# Mutating a nanobody against a DUF6950 protein

The target is a DUF6950 domain-containing protein from Alteromonadales, or possibly one domain of it: MRKINWATALTRLILDNMDRPFEWGKFDCCLFAADAVQLITGQDYAAPFRGTYTTQLGAARSLKRYGAGTIQATLNAQLGPPHEVGYLSDGDLCLVETDQGDTAAIFQSNAIWTPGPTGLLPIHTPPKAVWRL

The starting binder is a nanobody: QVQLQESGGGSVQAGGSLRLSCVASGSVTPPMVMDWYRQAPGKQRELVAGITGSGRTVYGDFVKGRFTISRDNAKNTVYLQMDSLKPEDTAVYYCAAREYREARRRDTYWGHGTQVTVSS

Predicted starting complex, target first:
Amino acid sequence: MRKINWATALTRLILDNMDRPFEWGKFDCCLFAADAVQLITGQDYAAPFRGTYTTQLGAARSLKRYGAGTIQATLNAQLGPPHEVGYLSDGDLCLVETDQGDTAAIFQSNAIWTPGPTGLLPIHTPPKAVWRL
Amino acid sequence: QVQLQESGGGSVQAGGSLRLSCVASGSVTPPMVMDWYRQAPGKQRELVAGITGSGRTVYGDFVKGRFTISRDNAKNTVYLQMDSLKPEDTAVYYCAAREYREARRRDTYWGHGTQVTVSS
Repeated sequence: MRKINWATALTRLILDNMDRPFEWGKFDCCLFAADAVQLITGQDYAAPFRGTYTTQLGAARSLKRYGAGTIQATLNAQLGPPHEVGYLSDGDLCLVETDQGDTAAIFQSNAIWTPGPTGLLPIHTPPKAVWRL
Repeated sequence: QVQLQESGGGSVQAGGSLRLSCVASGSVTPPMVMDWYRQAPGKQRELVAGITGSGRTVYGDFVKGRFTISRDNAKNTVYLQMDSLKPEDTAVYYCAAREYREARRRDTYWGHGTQVTVSS
């Protein structure tokens, strides 16, 4: 069940982090998406991972140690199988293939948002998997 | 520390336009995130649009391209151009400003609000 005022809270999360650069273990695709999910649902799928890594290699090790090995497998374990949706809606948790690999992201308004080098990046390509919260 | 003054509200027929302005003064430490919120009677306050110091924008889903937020950093002013107004847009509109700090928690400064009334 979604929290009251989740839509305003999600939009504020995007705005507050719009210019915040990517940083492994502090502000990366998984942690940002998890912050959004926590805002919407009250649950934090990233709780086992917080504070466990500071590098890309550390993130991969944390997925193996505290997750289900990959981002998608971990999301499946935490949220169940992906959903069939006709179109994206605010608050949808998305998994997107990027040049950096599978990337967790959150849909808001007209874009799928994920941390990038100088701030949040809008992704306009279709996601490979979606979880409607 | 920061005072916000809204202007530009009023009454308009459905399909009309209004432009809201919000001037920030006091201990302004640009760039701040500047927002417009609205609250209709008996409803919760909802975020309409926001703009970062770098000029990047986000809109609430209900806006659907009808409103445009912009800012003039030299004047410490944020604007909300509201087009194709509907009776459902009737609300008190509030300007807000938030300091952008490394910590997640940020102080929010609020204006006093300006009434927008859209009659059919």

Residues are numbered sequentially along each chain, not by an antibody scheme. All structures and binding effects here are inferred by computation, not observed.

The site centers on a target helix bearing Thr11, Arg12, Ile14, Leu15, Asp16 and Asn17, followed by a loop with Met18, Asp19 and Arg20. The nanobody's CDR2 loop covers Thr11, Leu15, Met18 and Asp19, while CDR3 faces Arg12 and Asp16. CDR1 and the framework also touch the helix. Each design is built on and compared with the reference, the best design so far.

## 1. S54Y and R56V

The calculation strongly disfavors S54Y with R56V. In the reference CDR2, Ser54 hydrogen-bonds to target Asp19, and Arg56 to the backbone of target Met18 and Leu120. Valine's side chain cannot make such bonds, and tyrosine is much bulkier than serine. The mutant cannot be placed reliably, and either change could be responsible.

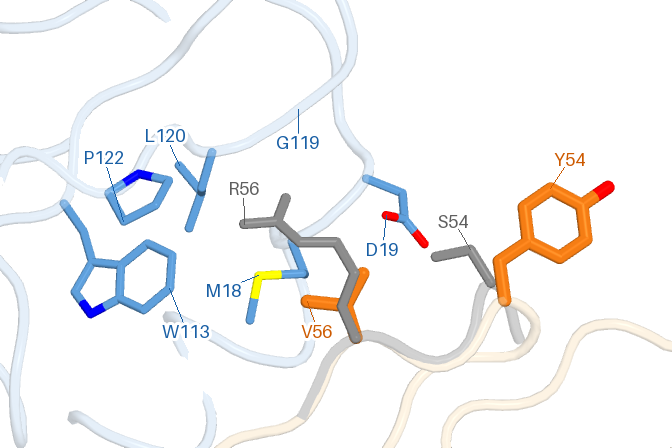
S54Y and R56V are overlaid on the earlier pose, with old side chains gray, new ones orange, and target residues, including Met18, Asp19 and Leu120, blue. Throughout, dashed lines are the polar contacts of just the one model drawn; a bond that most other predictions lack is treated as absent in the text.

## 2. G50S and R98P

Combining G50S and R98P is computed to be highly unfavorable, with no dependable binding geometry. In CDR3, Arg98 forms a salt bridge with target Asp16; proline removes the charge and constrains the backbone. In CDR2, serine adds bulk near target Leu15. The two effects cannot be separated.

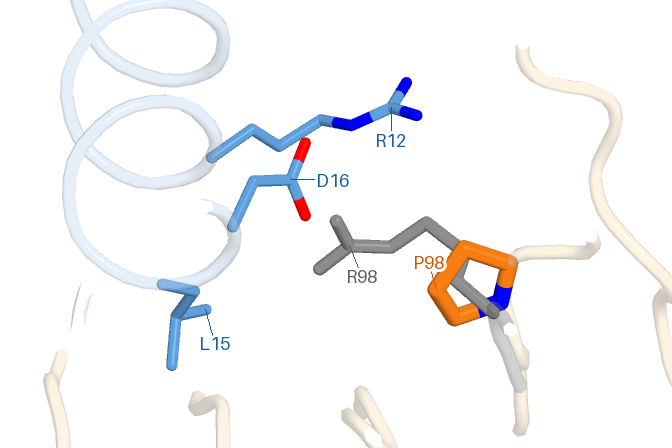
R98P is overlaid on the earlier pose beside target Arg12, Leu15 and Asp16.

## 3. V58L

V58L is expected to help and becomes the reference. This CDR2 valine rests against target Thr11, Leu15 and Met18. Leucine keeps those contacts and also reaches Ile14, probably filling the hydrophobic patch better. Elsewhere, binder Ser54 and Arg106 gain hydrogen bonds, while framework Leu47 loses its contacts with target Thr8 and Arg12.

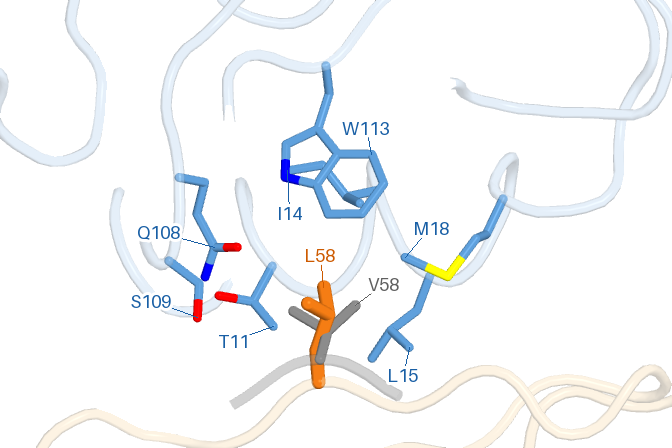
V58L is shown with target residues including Thr11, Ile14, Leu15 and Met18.

## 4. G50W

G50W is strongly disfavored by the calculation. Binder Gly50 only grazes target Leu15, and with tryptophan there, no convincing complex emerges. A likely explanation is that the space beside the helix is too small for an indole ring.

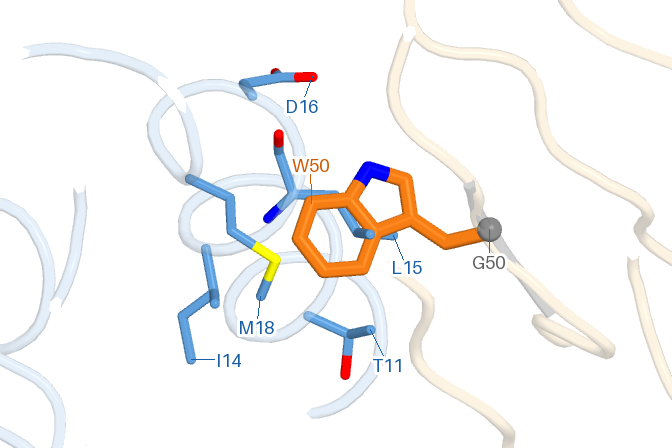
G50W is overlaid on the earlier pose near target Thr11, Ile14, Leu15 and Met18.

## 5. T108L

T108L is expected to hurt. The hydroxyl of Thr108, in CDR3, hydrogen-bonds to target Arg12, whereas leucine finds no lasting partner. Removing a polar group beside a charge may explain the cost, although binder Val33, Ser54 and Arg104 also lose contacts.

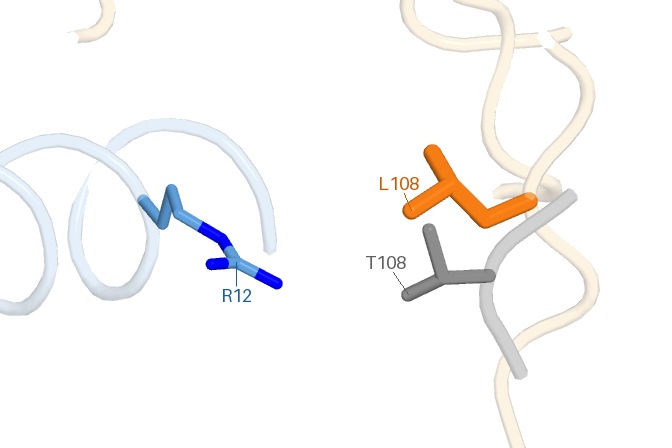
T108L is shown with target Arg12.

## 6. R106F

The calculation favors R106F, which is carried forward. In CDR3, Arg106 makes a salt bridge and a hydrogen bond with target Asp16; phenylalanine simply lies against it. The benefit may come from rearrangement nearby: binder Asp35 gains a salt bridge to target Arg12 as Thr108 releases it, and binder Arg104 moves from target Asp35 to Asn17.

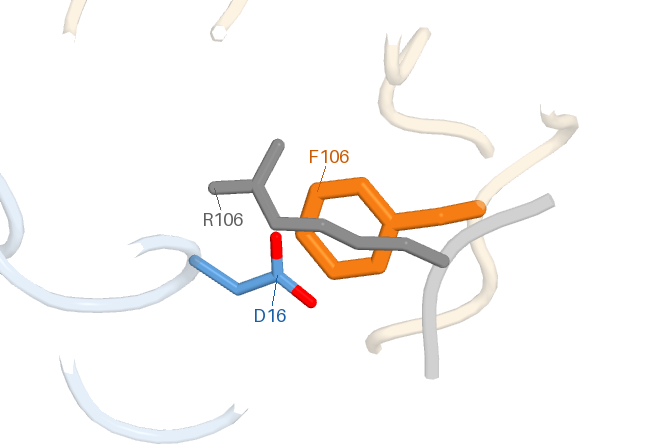
R106F is shown with target Asp16.

## 7. R56K and R98K

Together, R56K and R98K are expected to hurt greatly, leaving the binder's placement uncertain. Lysine preserves the charge but lacks arginine's flat guanidinium group, which donates hydrogen bonds in several directions. Charge alone therefore seems insufficient at one or both positions.

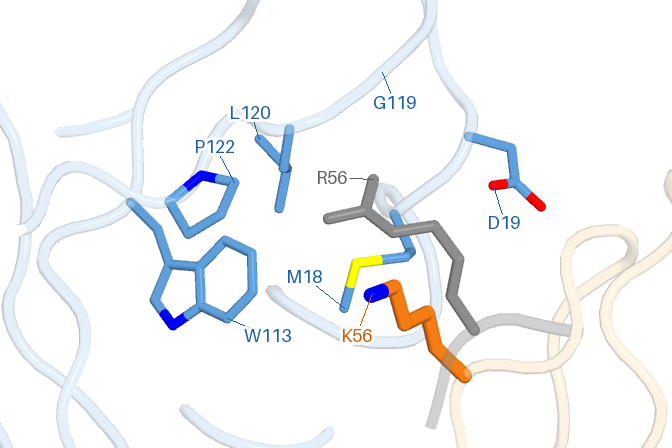
R56K is shown with target residues including Met18, Asp19 and Leu120.

## 8. R56I

R56I is computed to be very unfavorable, and no reliable pose is found. Isoleucine could in principle lie against target Met18, but cannot reproduce arginine's hydrogen bonds to the Met18 and Leu120 backbone. This single mutation suggests that Arg56 is an anchor, consistent with designs 1 and 7.

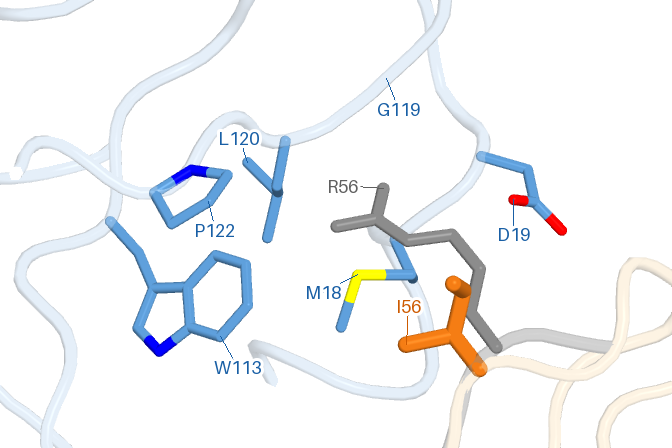
R56I is shown with target residues including Met18, Trp113 and Leu120.

## 9. Y100R and D107E

Y100R with D107E is favored by the calculation, and both join the reference. Neither CDR3 position holds a steady target contact just before this change. Arg100 now hydrogen-bonds to target Asn17 and the Asp16 backbone, while Glu107 remains unengaged. Binder Arg104 leaves Asn17 to bond with target Asp35 and Gln38. These polar contacts plausibly explain the gain, but neither mutation is tested alone.

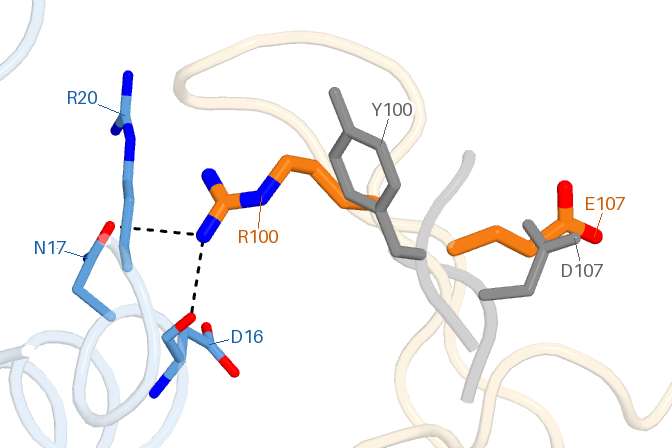
Y100R and D107E are shown with target Asp16, Asn17 and Arg20.

## 10. A103P

A103P is computed to be roughly neutral and is not kept. Alanine and proline both merely brush target Arg20, so this part of CDR3 apparently tolerates a stiffer backbone.

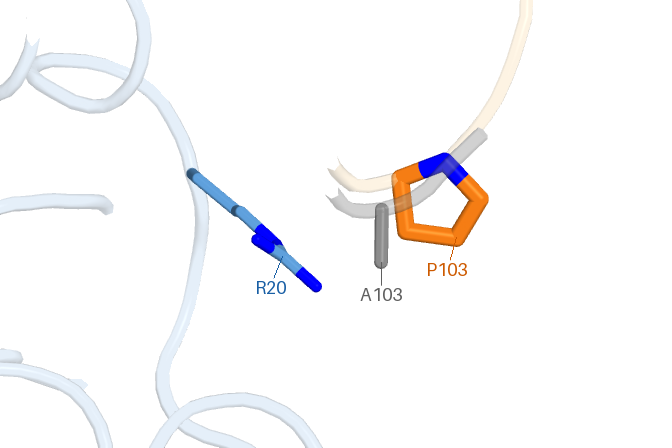
A103P is shown with target Arg20.

## 11. F106Y

The calculation disfavors F106Y. Both rings sit against target Asp16, and the contacts do not explain why the added hydroxyl is costly.

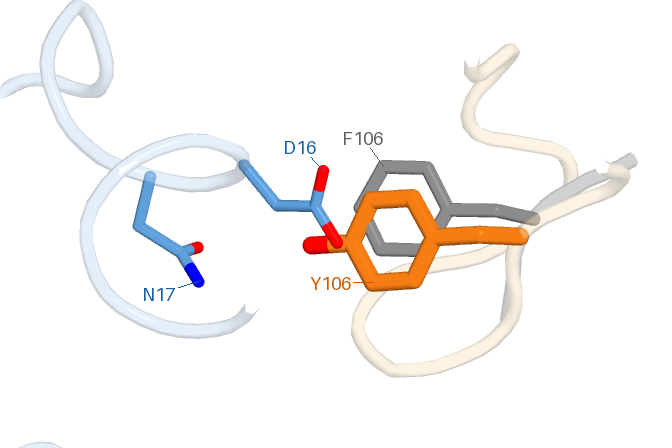
F106Y is shown with target Asp16 and Asn17.

## 12. G53K and R101L

G53K with R101L is expected to make little difference, so the reference stands. Position 53 in CDR2 scarcely meets target Asp19, even as lysine, and position 101 in CDR3 has no stable partner before or after. Added packing by binder Met32 and Leu58 brings no evident benefit.

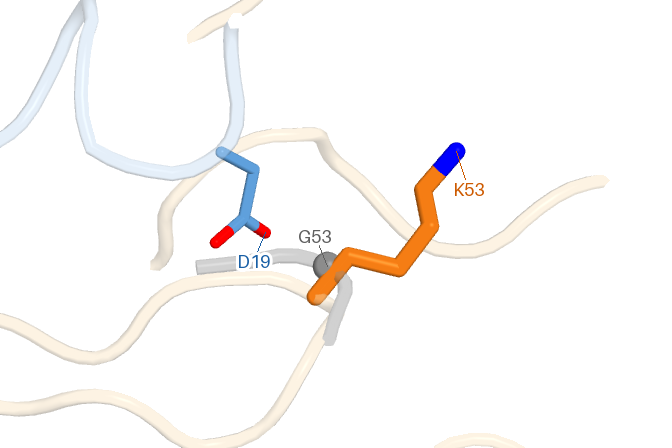
G53K is shown with target Asp19.

## 13. I51M and R104H

The pair I51M and R104H is computed to be unfavorable. In CDR2, either residue at 51 only skims target Leu15. Histidine at 104, shorter than arginine and mostly uncharged, loses the salt bridge to target Asp35 and the hydrogen bond to Gln38. That loss is a plausible cause, though I51M may also contribute.

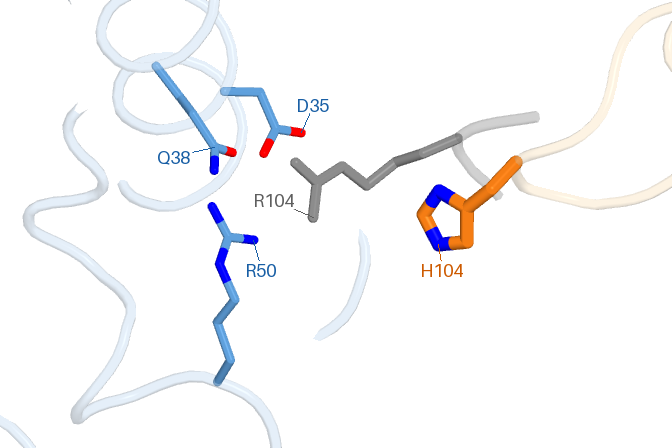
R104H is shown with target Asp35, Gln38 and Arg50.

## 14. G53K

On its own, G53K is neither favored nor disfavored by the calculation and is set aside. Lysine again forms no salt bridge with target Asp19: opposite charges can be neighbors without pairing.

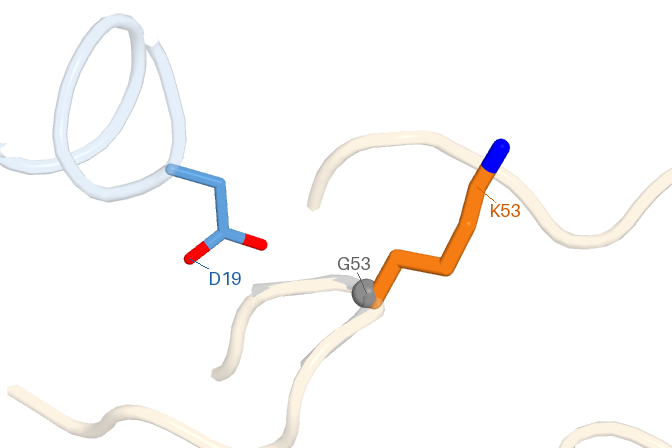
G53K is drawn beside target Asp19.

## 15. R101L

R101L alone is computed to be about neutral and is not adopted. Neither side chain engages the target consistently. With design 14, this argues against opposing effects canceling in design 12.

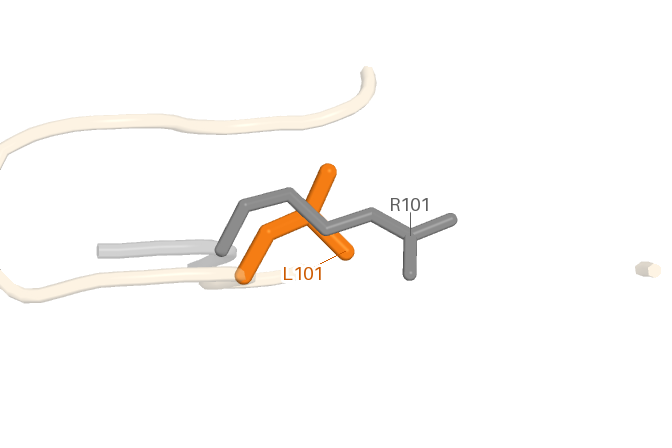
R101L is shown with no target residue close enough to draw.

## 16. L58I and F106Y

L58I with F106Y is expected to hurt. Binder Ile58 retains the hydrophobic patch and adds target Met18, which Leu58 no longer contacts steadily. Binder Tyr106 gains a hydrogen bond to target Asn17. Extra contacts thus need not improve a design. F106Y is unfavorable alone, so the effect of L58I remains unclear.

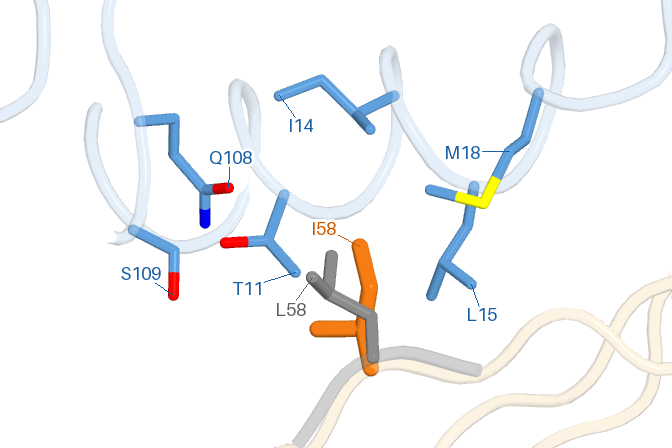
L58I is shown with target residues including Thr11, Ile14, Leu15 and Met18.

## 17. E102A

Little change is expected from E102A, and the reference is retained. Neither glutamate nor alanine at this CDR3 position holds a target contact, so the charge appears dispensable.

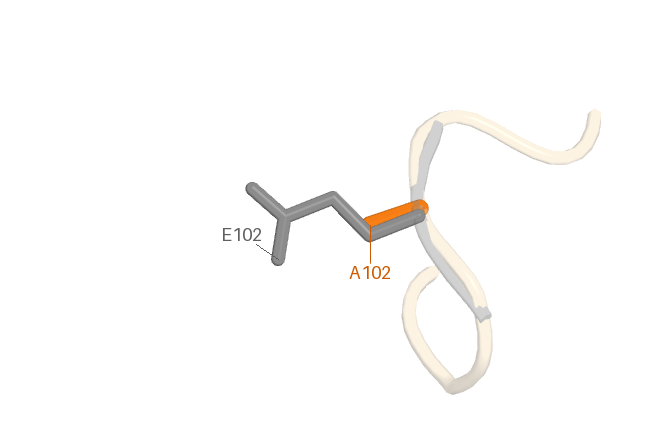
E102A is shown with no target residue in drawing range.

## 18. M34L and E102A

The calculation is essentially indifferent to M34L with E102A, and neither is kept. Position 34 in CDR1, like 102, makes no persistent target contact with either side chain.

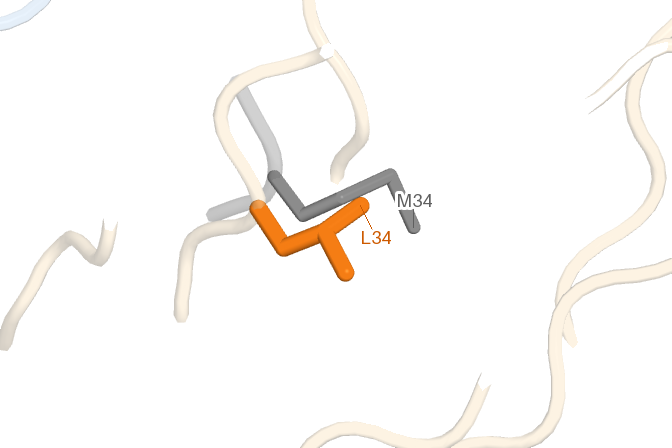
M34L is shown with no target residue near enough to include.

## What the target wants from a binder

The best design carries V58L, Y100R, R106F and D107E. It is strongly favored over the start, and its interface is predicted with confidence.

Its sequence is: QVQLQESGGGSVQAGGSLRLSCVASGSVTPPMVMDWYRQAPGKQRELVAGITGSGRTLYGDFVKGRFTISRDNAKNTVYLQMDSLKPEDTAVYYCAARERREARRFETYWGHGTQVTVSS

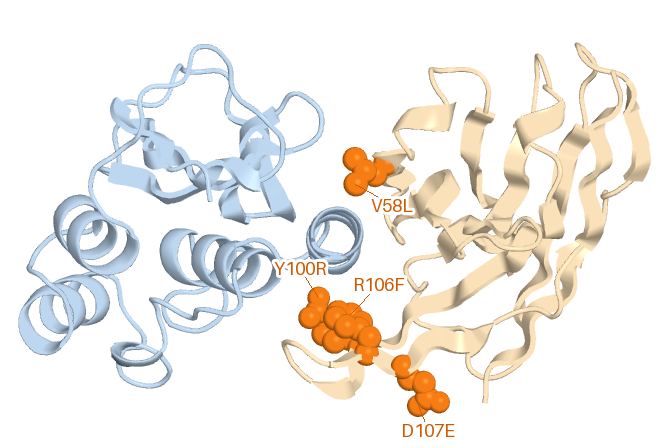
The whole complex shows the target in pale blue, the binder in pale orange, and the mutated side chains as orange spheres.

The predictions favor a hydrophobic center surrounded by polar contacts. Binder Leu58 covers target Thr11, Ile14 and Leu15, supported by binder Val33 and Leu47. Arginine is preferred at 56, where it bonds to the target backbone, while the small hydroxyl residues Thr52 and Ser54 meet target Asp19. Binder Asp35 and Tyr37 hold target Arg12.

In CDR3, the favored arrangement has phenylalanine at 106 against target Asp16 and long, positive hydrogen-bond donors around it: Arg98 reaches target Asp16, Arg100 reaches Asp16 and Asn17, and Arg104 reaches target Asp35 and Gln38. The evidence for these arginines comes only from paired mutations.

The predictions argue against replacing Arg56, or placing tryptophan at 50, tyrosine at 106 or, at least while threonine bonds to target Arg12, leucine at 108. They offer little reward for the substitutions tried at 34, 53 and 101–103, where the binder hardly meets the target.